The target is FliT, the bacterial flagella biosynthesis chaperone for FliD.

Target sequence: MQVTEELNQINELLRRALDCLLTIPAEDEKTDELVSNLQELVSRRQTLLQALIEEVQSPELLEEQLELTATFEQHAKAIRQQRQELLALRSQNKRQVNVYKSIDANR

Starting nanobody, numbered sequentially along the chain: QWQLVESGGGLVQAGGSLRLSCTASGFTVSSASMGWYRQTAGNEREWVAFIFRVGFIVYADSVKGRFTISRDNAKNTVYLQMNSLKPEDTAVYYCAARRVTPGWYPSRTRYWGQGTPVTVSS

Predicted complex (target, then binder):
Amino acid sequence: MQVTEELNQINELLRRALDCLLTIPAEDEKTDELVSNLQELVSRRQTLLQALIEEVQSPELLEEQLELTATFEQHAKAIRQQRQELLALRSQNKRQVNVYKSIDANR
Amino acid sequence: QWQLVESGGGLVQAGGSLRLSCTASGFTVSSASMGWYRQTAGNEREWVAFIFRVGFIVYADSVKGRFTISRDNAKNTVYLQMNSLKPEDTAVYYCAARRVTPGWYPSRTRYWGQGTPVTVSS
């Protein structure tokens, strides 16, 4: 598979994964699988971009990929913020329940 | 209303130097990917050098080590310094810019200057 064809496939998979993560609830159990798949896709994409940068045949293609990277990073930042807020809320709720049950047991 | 105006072309002996300028209006050069193409009679335009919005710079193999692209944000101008010129560098040189649109499908609209002829005599 040529670098350009694999890049197109990876970009489409990244777009779908990011759109899904932004639209489903952050607590949905499928988010962990999507985040893991996202990490693999980003890693492979970075390898393909490095190959493209080292052997530039089309500056237009490289420019398109660099602008898509900025869009991916913008969406990934939004997802990280949503997930961080959810993880903090879950930890706080668990601590409050545990403290309350401990207080009741000592009474 | 994006416009590009090239200057600096002319006649030069082989081994000489020229500096091309491309002054932009209607947008800020730092907000676009910009570069230089050249065209000889009967051939397609070929890319020469590009400076991307994010600051990456690339050169065609035929000009690496001889040409340098740079950007002056204060003058809203992109330059192509051409050193060690060869007769094969004779062409009309065009400045190009790409309009950047946020999103999944970045803009593919490309804007061209009128071109500036460069002749390298042996």

All structures and binding outcomes here are computed predictions, not measurements.

## Mutant 1

What happens on changing the binder's arginine 53 to tyrosine in CDR2 and glycine 103 to threonine in CDR3?

Result: Predicted binding is about the same, so the starting nanobody remains the parent sequence. In the parent, Arg53 forms a salt bridge with target Glu67, and the Gly103 backbone hydrogen-bonds to target Thr71. The mutant cannot be placed reliably, so its contacts are unknown.

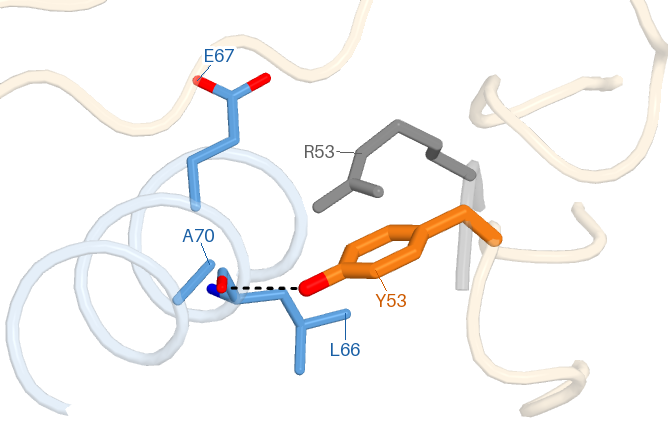
Arginine 53 to tyrosine, with the old side chain gray, the new one orange, and target Leu66, Glu67 and Ala70 blue. In every panel, a dashed line is a polar contact in that particular model; the discussion ignores those that don't recur across predictions.

## Mutant 2

How does the binder fare with arginine 53 to asparagine and, in CDR3, arginine 110 to lysine?

Result: It is expected to be a weaker binder. The arginines pair with target Glu67 and Glu60, respectively. Lysine keeps a positive charge and asparagine does not, but the new pose is uncertain and neither change can be singled out.

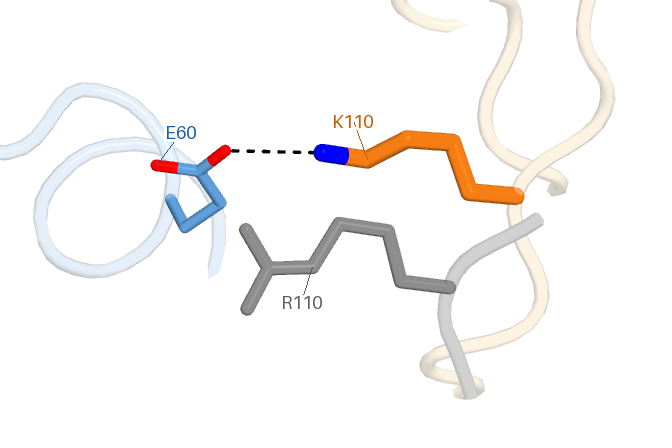
Arginine 110 to lysine, beside target Glu60.

## Mutant 3

What about serine 33 to arginine in CDR1, with glycine 103 to histidine?

Result: The pair is predicted to impair binding. Ser33 rests against target Glu63 and Gly103 meets target Thr71. Larger residues might crowd these spots, though there is no dependable structure to show it.

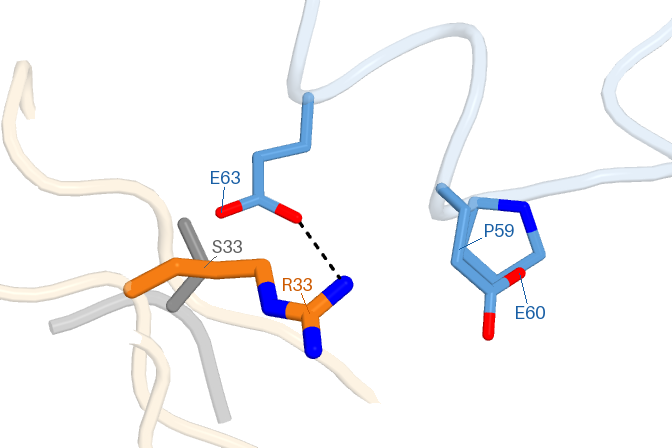
Serine 33 to arginine, near target Pro59, Glu60 and Glu63.

## Mutant 4

Within CDR2, what follows from phenylalanine 50 to asparagine and arginine 53 to lysine?

Result: Expected binding is essentially unchanged, and the parent sequence stays. Asn50 lies against target Pro59 as Phe50 did, while Lys53 loses the bridge to target Glu67. Binder Arg98 picks up that glutamate and framework Trp47 adds packing against target Gln57 and Ser58, which may compensate.

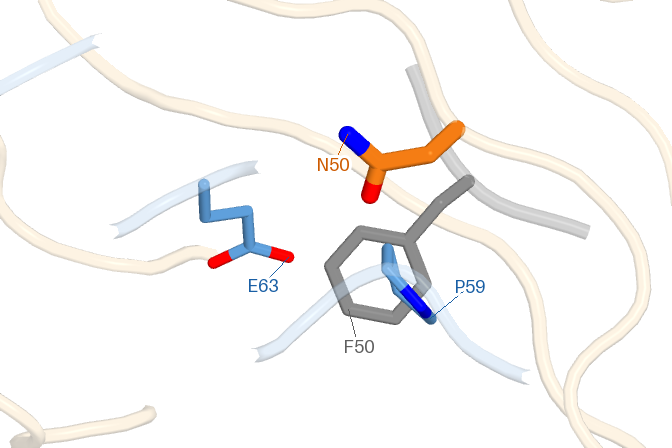
Phenylalanine 50 to asparagine, with target Pro59 and Glu63.

## Mutant 5

How do arginine 53 to isoleucine and arginine 110 to tyrosine act together?

Result: They are predicted to impair binding. Neither replacement can form a salt bridge with target Glu67 or Glu60. Losing both charges against an acidic surface is a plausible cause, although the mutant's placement is unresolved.

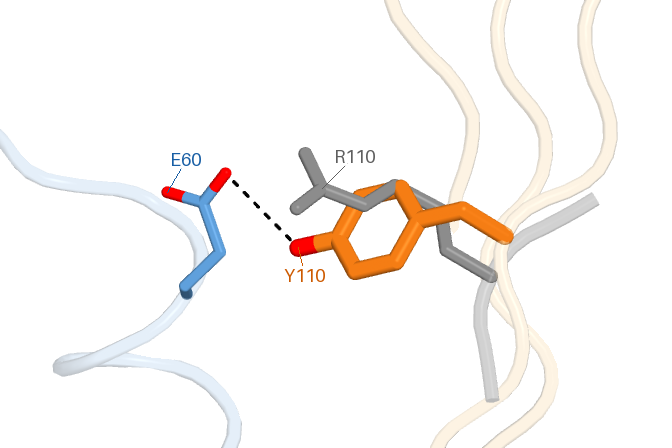
Arginine 110 to tyrosine, beside target Glu60.

## Mutant 6

What does glycine 103 to isoleucine do alone?

Result: A weaker binder is expected. A branched, nonpolar side chain may disturb the backbone hydrogen bond to target Thr71. The pose is too doubtful to confirm this, and threonine, also branched, is tolerated in mutant 1 alongside another change.

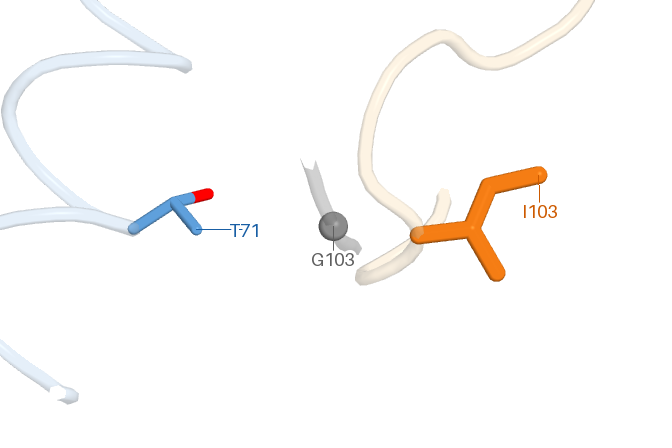
Glycine 103 to isoleucine, next to target Thr71.

## Mutant 7

In CDR2, what is the effect of valine 54 to phenylalanine?

Result: Predicted binding holds level, and the change is not kept. Val54 only grazes target Leu66, whereas the ring lies against Leu66, Glu67 and Ala70. Added contact does not necessarily make a better design.

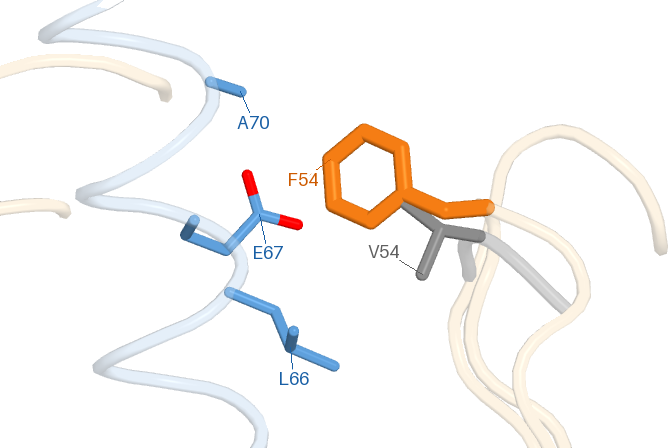
Valine 54 to phenylalanine, with target Leu66, Glu67 and Ala70.

## Mutant 8

What if the only change is arginine 110 to leucine?

Result: The mutant is expected to bind about as well as the parent sequence, which is retained. Leucine cannot keep the salt bridge to target Glu60, so that bridge seems dispensable here, though the leucine's own position is unclear.

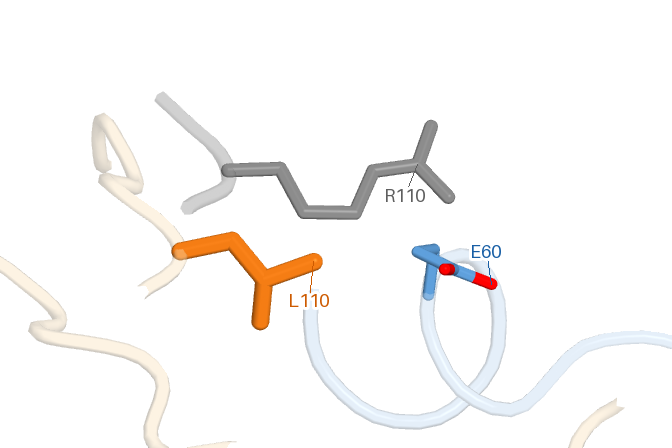
Arginine 110 to leucine, beside target Glu60.

## Mutant 9

What comes of phenylalanine 52 to histidine in CDR2 and tryptophan 104 to glutamine in CDR3?

Result: These changes are predicted to impair binding. Phe52 covers target Pro59, Leu62, Glu63 and Leu66, while Trp104 sits against target Arg15, Thr71, Phe72 and His75. Smaller, more polar residues probably give up packing, but no reliable pose shows where.

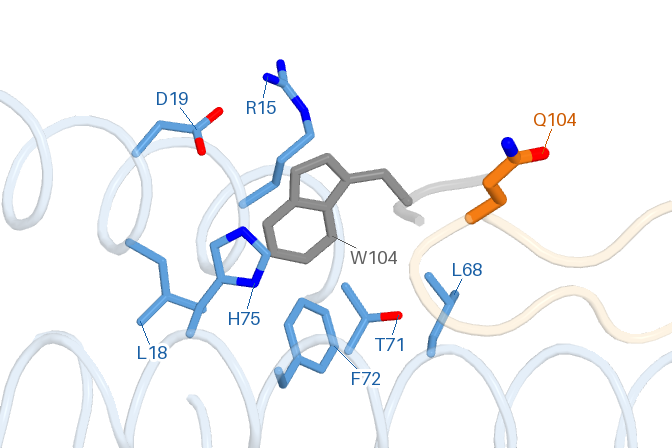
Tryptophan 104 to glutamine, overlaid on the parent's pose, with target Arg15, Thr71, Phe72 and His75.

## Mutant 10

Within CDR3, how do arginine 98 to tyrosine and glycine 103 to lysine fare?

Result: No clear shift in binding is predicted, so the parent sequence stands. Arg98 lies along target Glu60 and forms a salt bridge with Glu63. Tyrosine removes a positive charge and lysine adds one elsewhere, but the uncertain structure leaves the outcome unexplained.

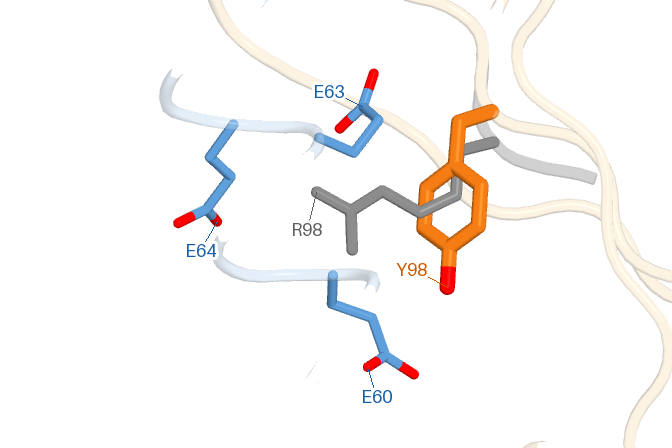
Arginine 98 to tyrosine, near target Glu60, Glu63 and Glu64.

## Mutant 11

How does the binder respond to serine 33 to aspartate?

Result: It is expected to be a weaker binder. Ser33 touches target Glu63, so aspartate would put like charges together. Repulsion is only an inference, since the mutant has no trustworthy pose.

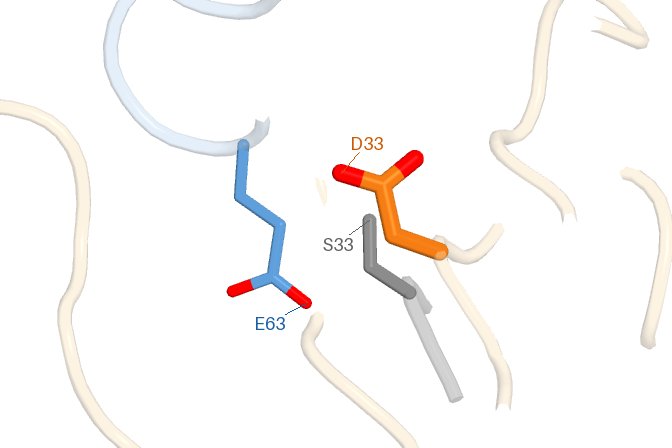
Serine 33 to aspartate, beside target Glu63.

## Mutant 12

What happens with arginine 98 to glutamate and tryptophan 104 to serine?

Result: The combination is predicted to impair binding. The new contacts are undetermined, but an acid would face target Glu60 and Glu63, and serine could hardly cover the patch around target Phe72. Either change could be responsible.

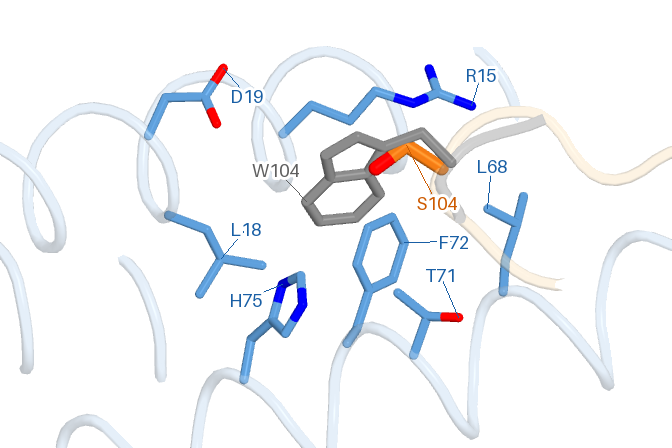
Tryptophan 104 to serine, with target Arg15, Thr71, Phe72 and His75.

## Mutant 13

What about isoleucine 57 to threonine in CDR2, with tryptophan 104 to threonine?

Result: This mutant is expected to be a weaker binder, and its placement is uncertain. Ile57 has no consistent contact with the target, so loss of the tryptophan's broad ring is the likelier cause, though it is not tested alone.

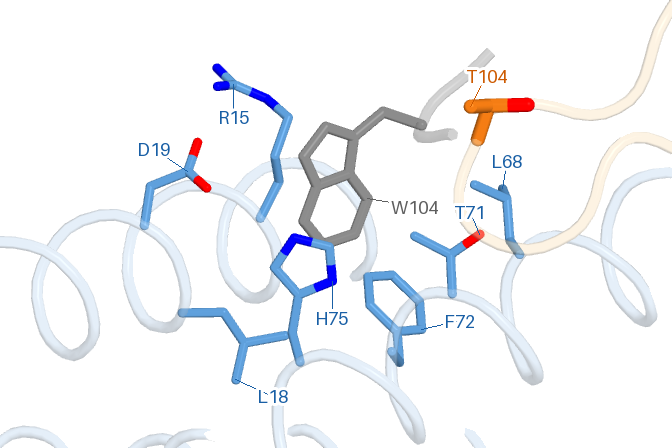
Tryptophan 104 to threonine, overlaid on the parent's pose, with target Arg15, Thr71, Phe72 and His75.

## Mutant 14

In CDR2, what do phenylalanine 52 to lysine and phenylalanine 56 to isoleucine do?

Result: Together they are predicted to impair binding. Phe52 meets target Leu62 and Leu66, and Phe56 meets target Ile53. Lysine may suit this nonpolar patch poorly, but the pose is unsettled and the two effects cannot be separated.

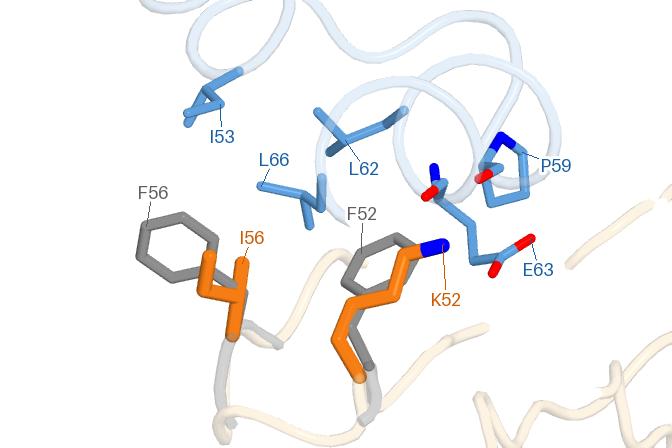
Phenylalanine 52 to lysine and phenylalanine 56 to isoleucine, overlaid on the parent's pose, with target Ile53, Pro59, Leu62, Glu63 and Leu66.

## Mutant 15

In CDR3, what follows from arginine 108 to threonine?

Result: A much stronger binder is expected, and it becomes the parent sequence. Arg108 forms a salt bridge with target Glu64, whereas Thr108 only brushes target Glu63. Elsewhere, the binder's Trp104 backbone gains a hydrogen bond to target Arg15, and binder Tyr105 packs against that arginine and hydrogen-bonds to target Glu12. Binder Ser33 loses its packing against Glu63. The shorter side chain may let CDR3 settle against the target in a way that outweighs the lost bridge.

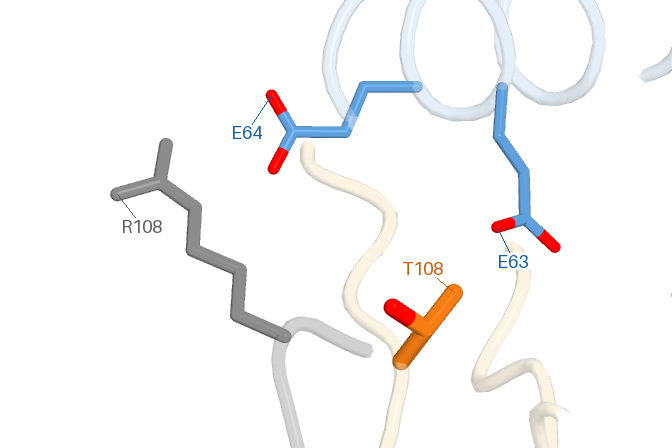
Arginine 108 to threonine, near target Glu63 and Glu64.

## Mutant 16

How does this parent respond to phenylalanine 56 to leucine and arginine 98 to serine?

Result: The pair is predicted to improve binding, and both changes are carried forward. In this parent, Phe56 reaches target Ile53, Leu62 and Leu66; leucine keeps only Ile53. Ser98 replaces salt bridges to target Glu60 and Glu63 with a hydrogen bond to Glu63. Binder Ser33, Val58 and Arg110 gain packing against target Glu63, Val56 and Glu60, respectively. Smaller residues may allow a closer fit, though neither change earns the credit alone.

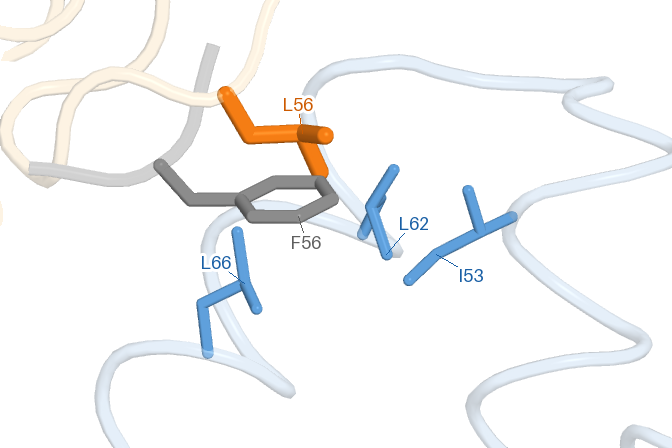
Phenylalanine 56 to leucine, with target Ile53, Leu62 and Leu66.

## Mutant 17

What comes of arginine 53 to threonine and serine 98 to isoleucine?

Result: The mutant is expected to be a stronger binder and becomes the parent sequence. Thr53 gives up the bridge to target Glu67 and makes no lasting contact. Ile98 trades serine's hydrogen bond for packing against target Pro59, Glu60 and Glu63. Binder Pro102 now meets Glu67, while Ser33 loses its packing against Glu63. Isoleucine plausibly suits the proline ring and the glutamates' carbon stems, but its contribution is not isolated.

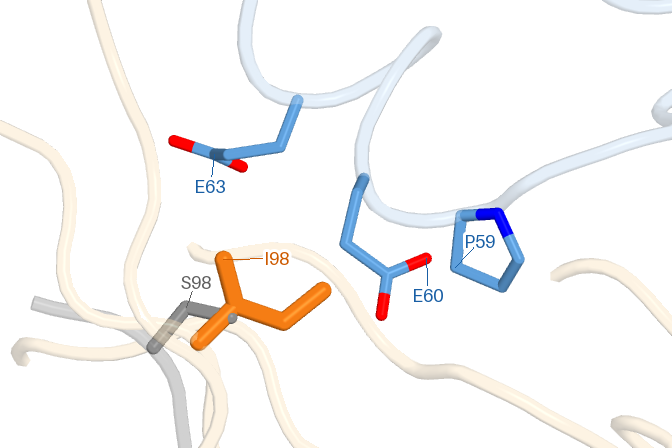
Serine 98 to isoleucine, with target Pro59, Glu60 and Glu63.

## Mutant 18

Within CDR3, what is the effect of valine 100 to tyrosine and arginine 110 to histidine?

Result: These changes are predicted to impair binding severely and are dropped. Val100 rests against target Glu63 and Glu67; tyrosine keeps only Glu67, adding a hydrogen bond to it. His110 still touches target Glu60, with a hydrogen bond replacing the salt bridge. Binder Ile98 loses target Pro59, and binder Pro102 loses Glu67. The bulky tyrosine may displace the loop, though the histidine could also contribute.

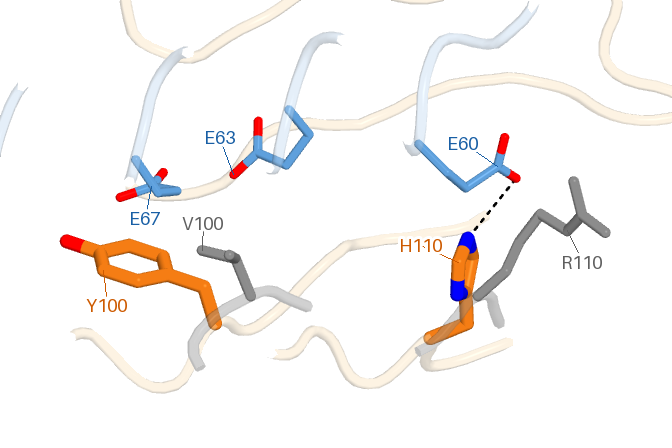
Valine 100 to tyrosine and arginine 110 to histidine, with target Glu60, Glu63 and Glu67.

## What the predictions favor

Mutant 17 is the best design overall and is expected to be a much stronger binder than the start. It carries arginine 53 to threonine, phenylalanine 56 to leucine, arginine 98 to isoleucine and arginine 108 to threonine.

Final sequence: QWQLVESGGGLVQAGGSLRLSCTASGFTVSSASMGWYRQTAGNEREWVAFIFTVGLIVYADSVKGRFTISRDNAKNTVYLQMNSLKPEDTAVYYCAAIRVTPGWYPSTTRYWGQGTPVTVSS

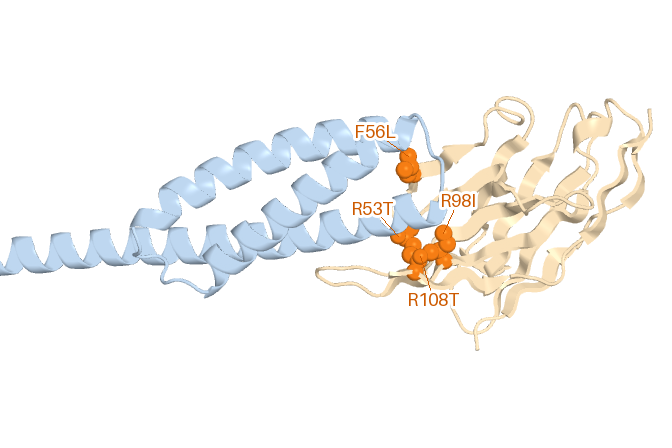
The final complex, with the target pale blue, the binder pale orange and side chains that differ from the start as orange spheres.

Although this face of FliT is rich in glutamate, the predictions favor close packing over accumulating salt bridges. In the confidently modelled final interface, the binder's aromatic Trp47, Phe50 and Phe52 and aliphatic Leu56, Val58 and Ile98 cover target Ile53, Val56, Pro59, Leu62 and Leu66. Binder Trp104 supplies a large ring against target Arg15, Leu18, Thr71, Phe72 and His75, while the binder's compact Val100, Pro102 and Pro106 meet target Glu67.

Polar groups complete the fit. Binder Ser33, Tyr37, Tyr105 and Thr108 hydrogen-bond to target Glu63, Glu60, Glu12 and Glu64, respectively. The binder's Gly103 backbone bonds to target Thr71, and its Arg110 pairs with target Glu60.

The clearest predicted preference in the binder is for threonine over arginine at 108. Single changes argue against aspartate at 33 and isoleucine at 103. Paired changes, less decisively, argue against polar replacements for Phe52 or Trp104, an acid at 98, and tyrosine at 100 together with histidine at 110.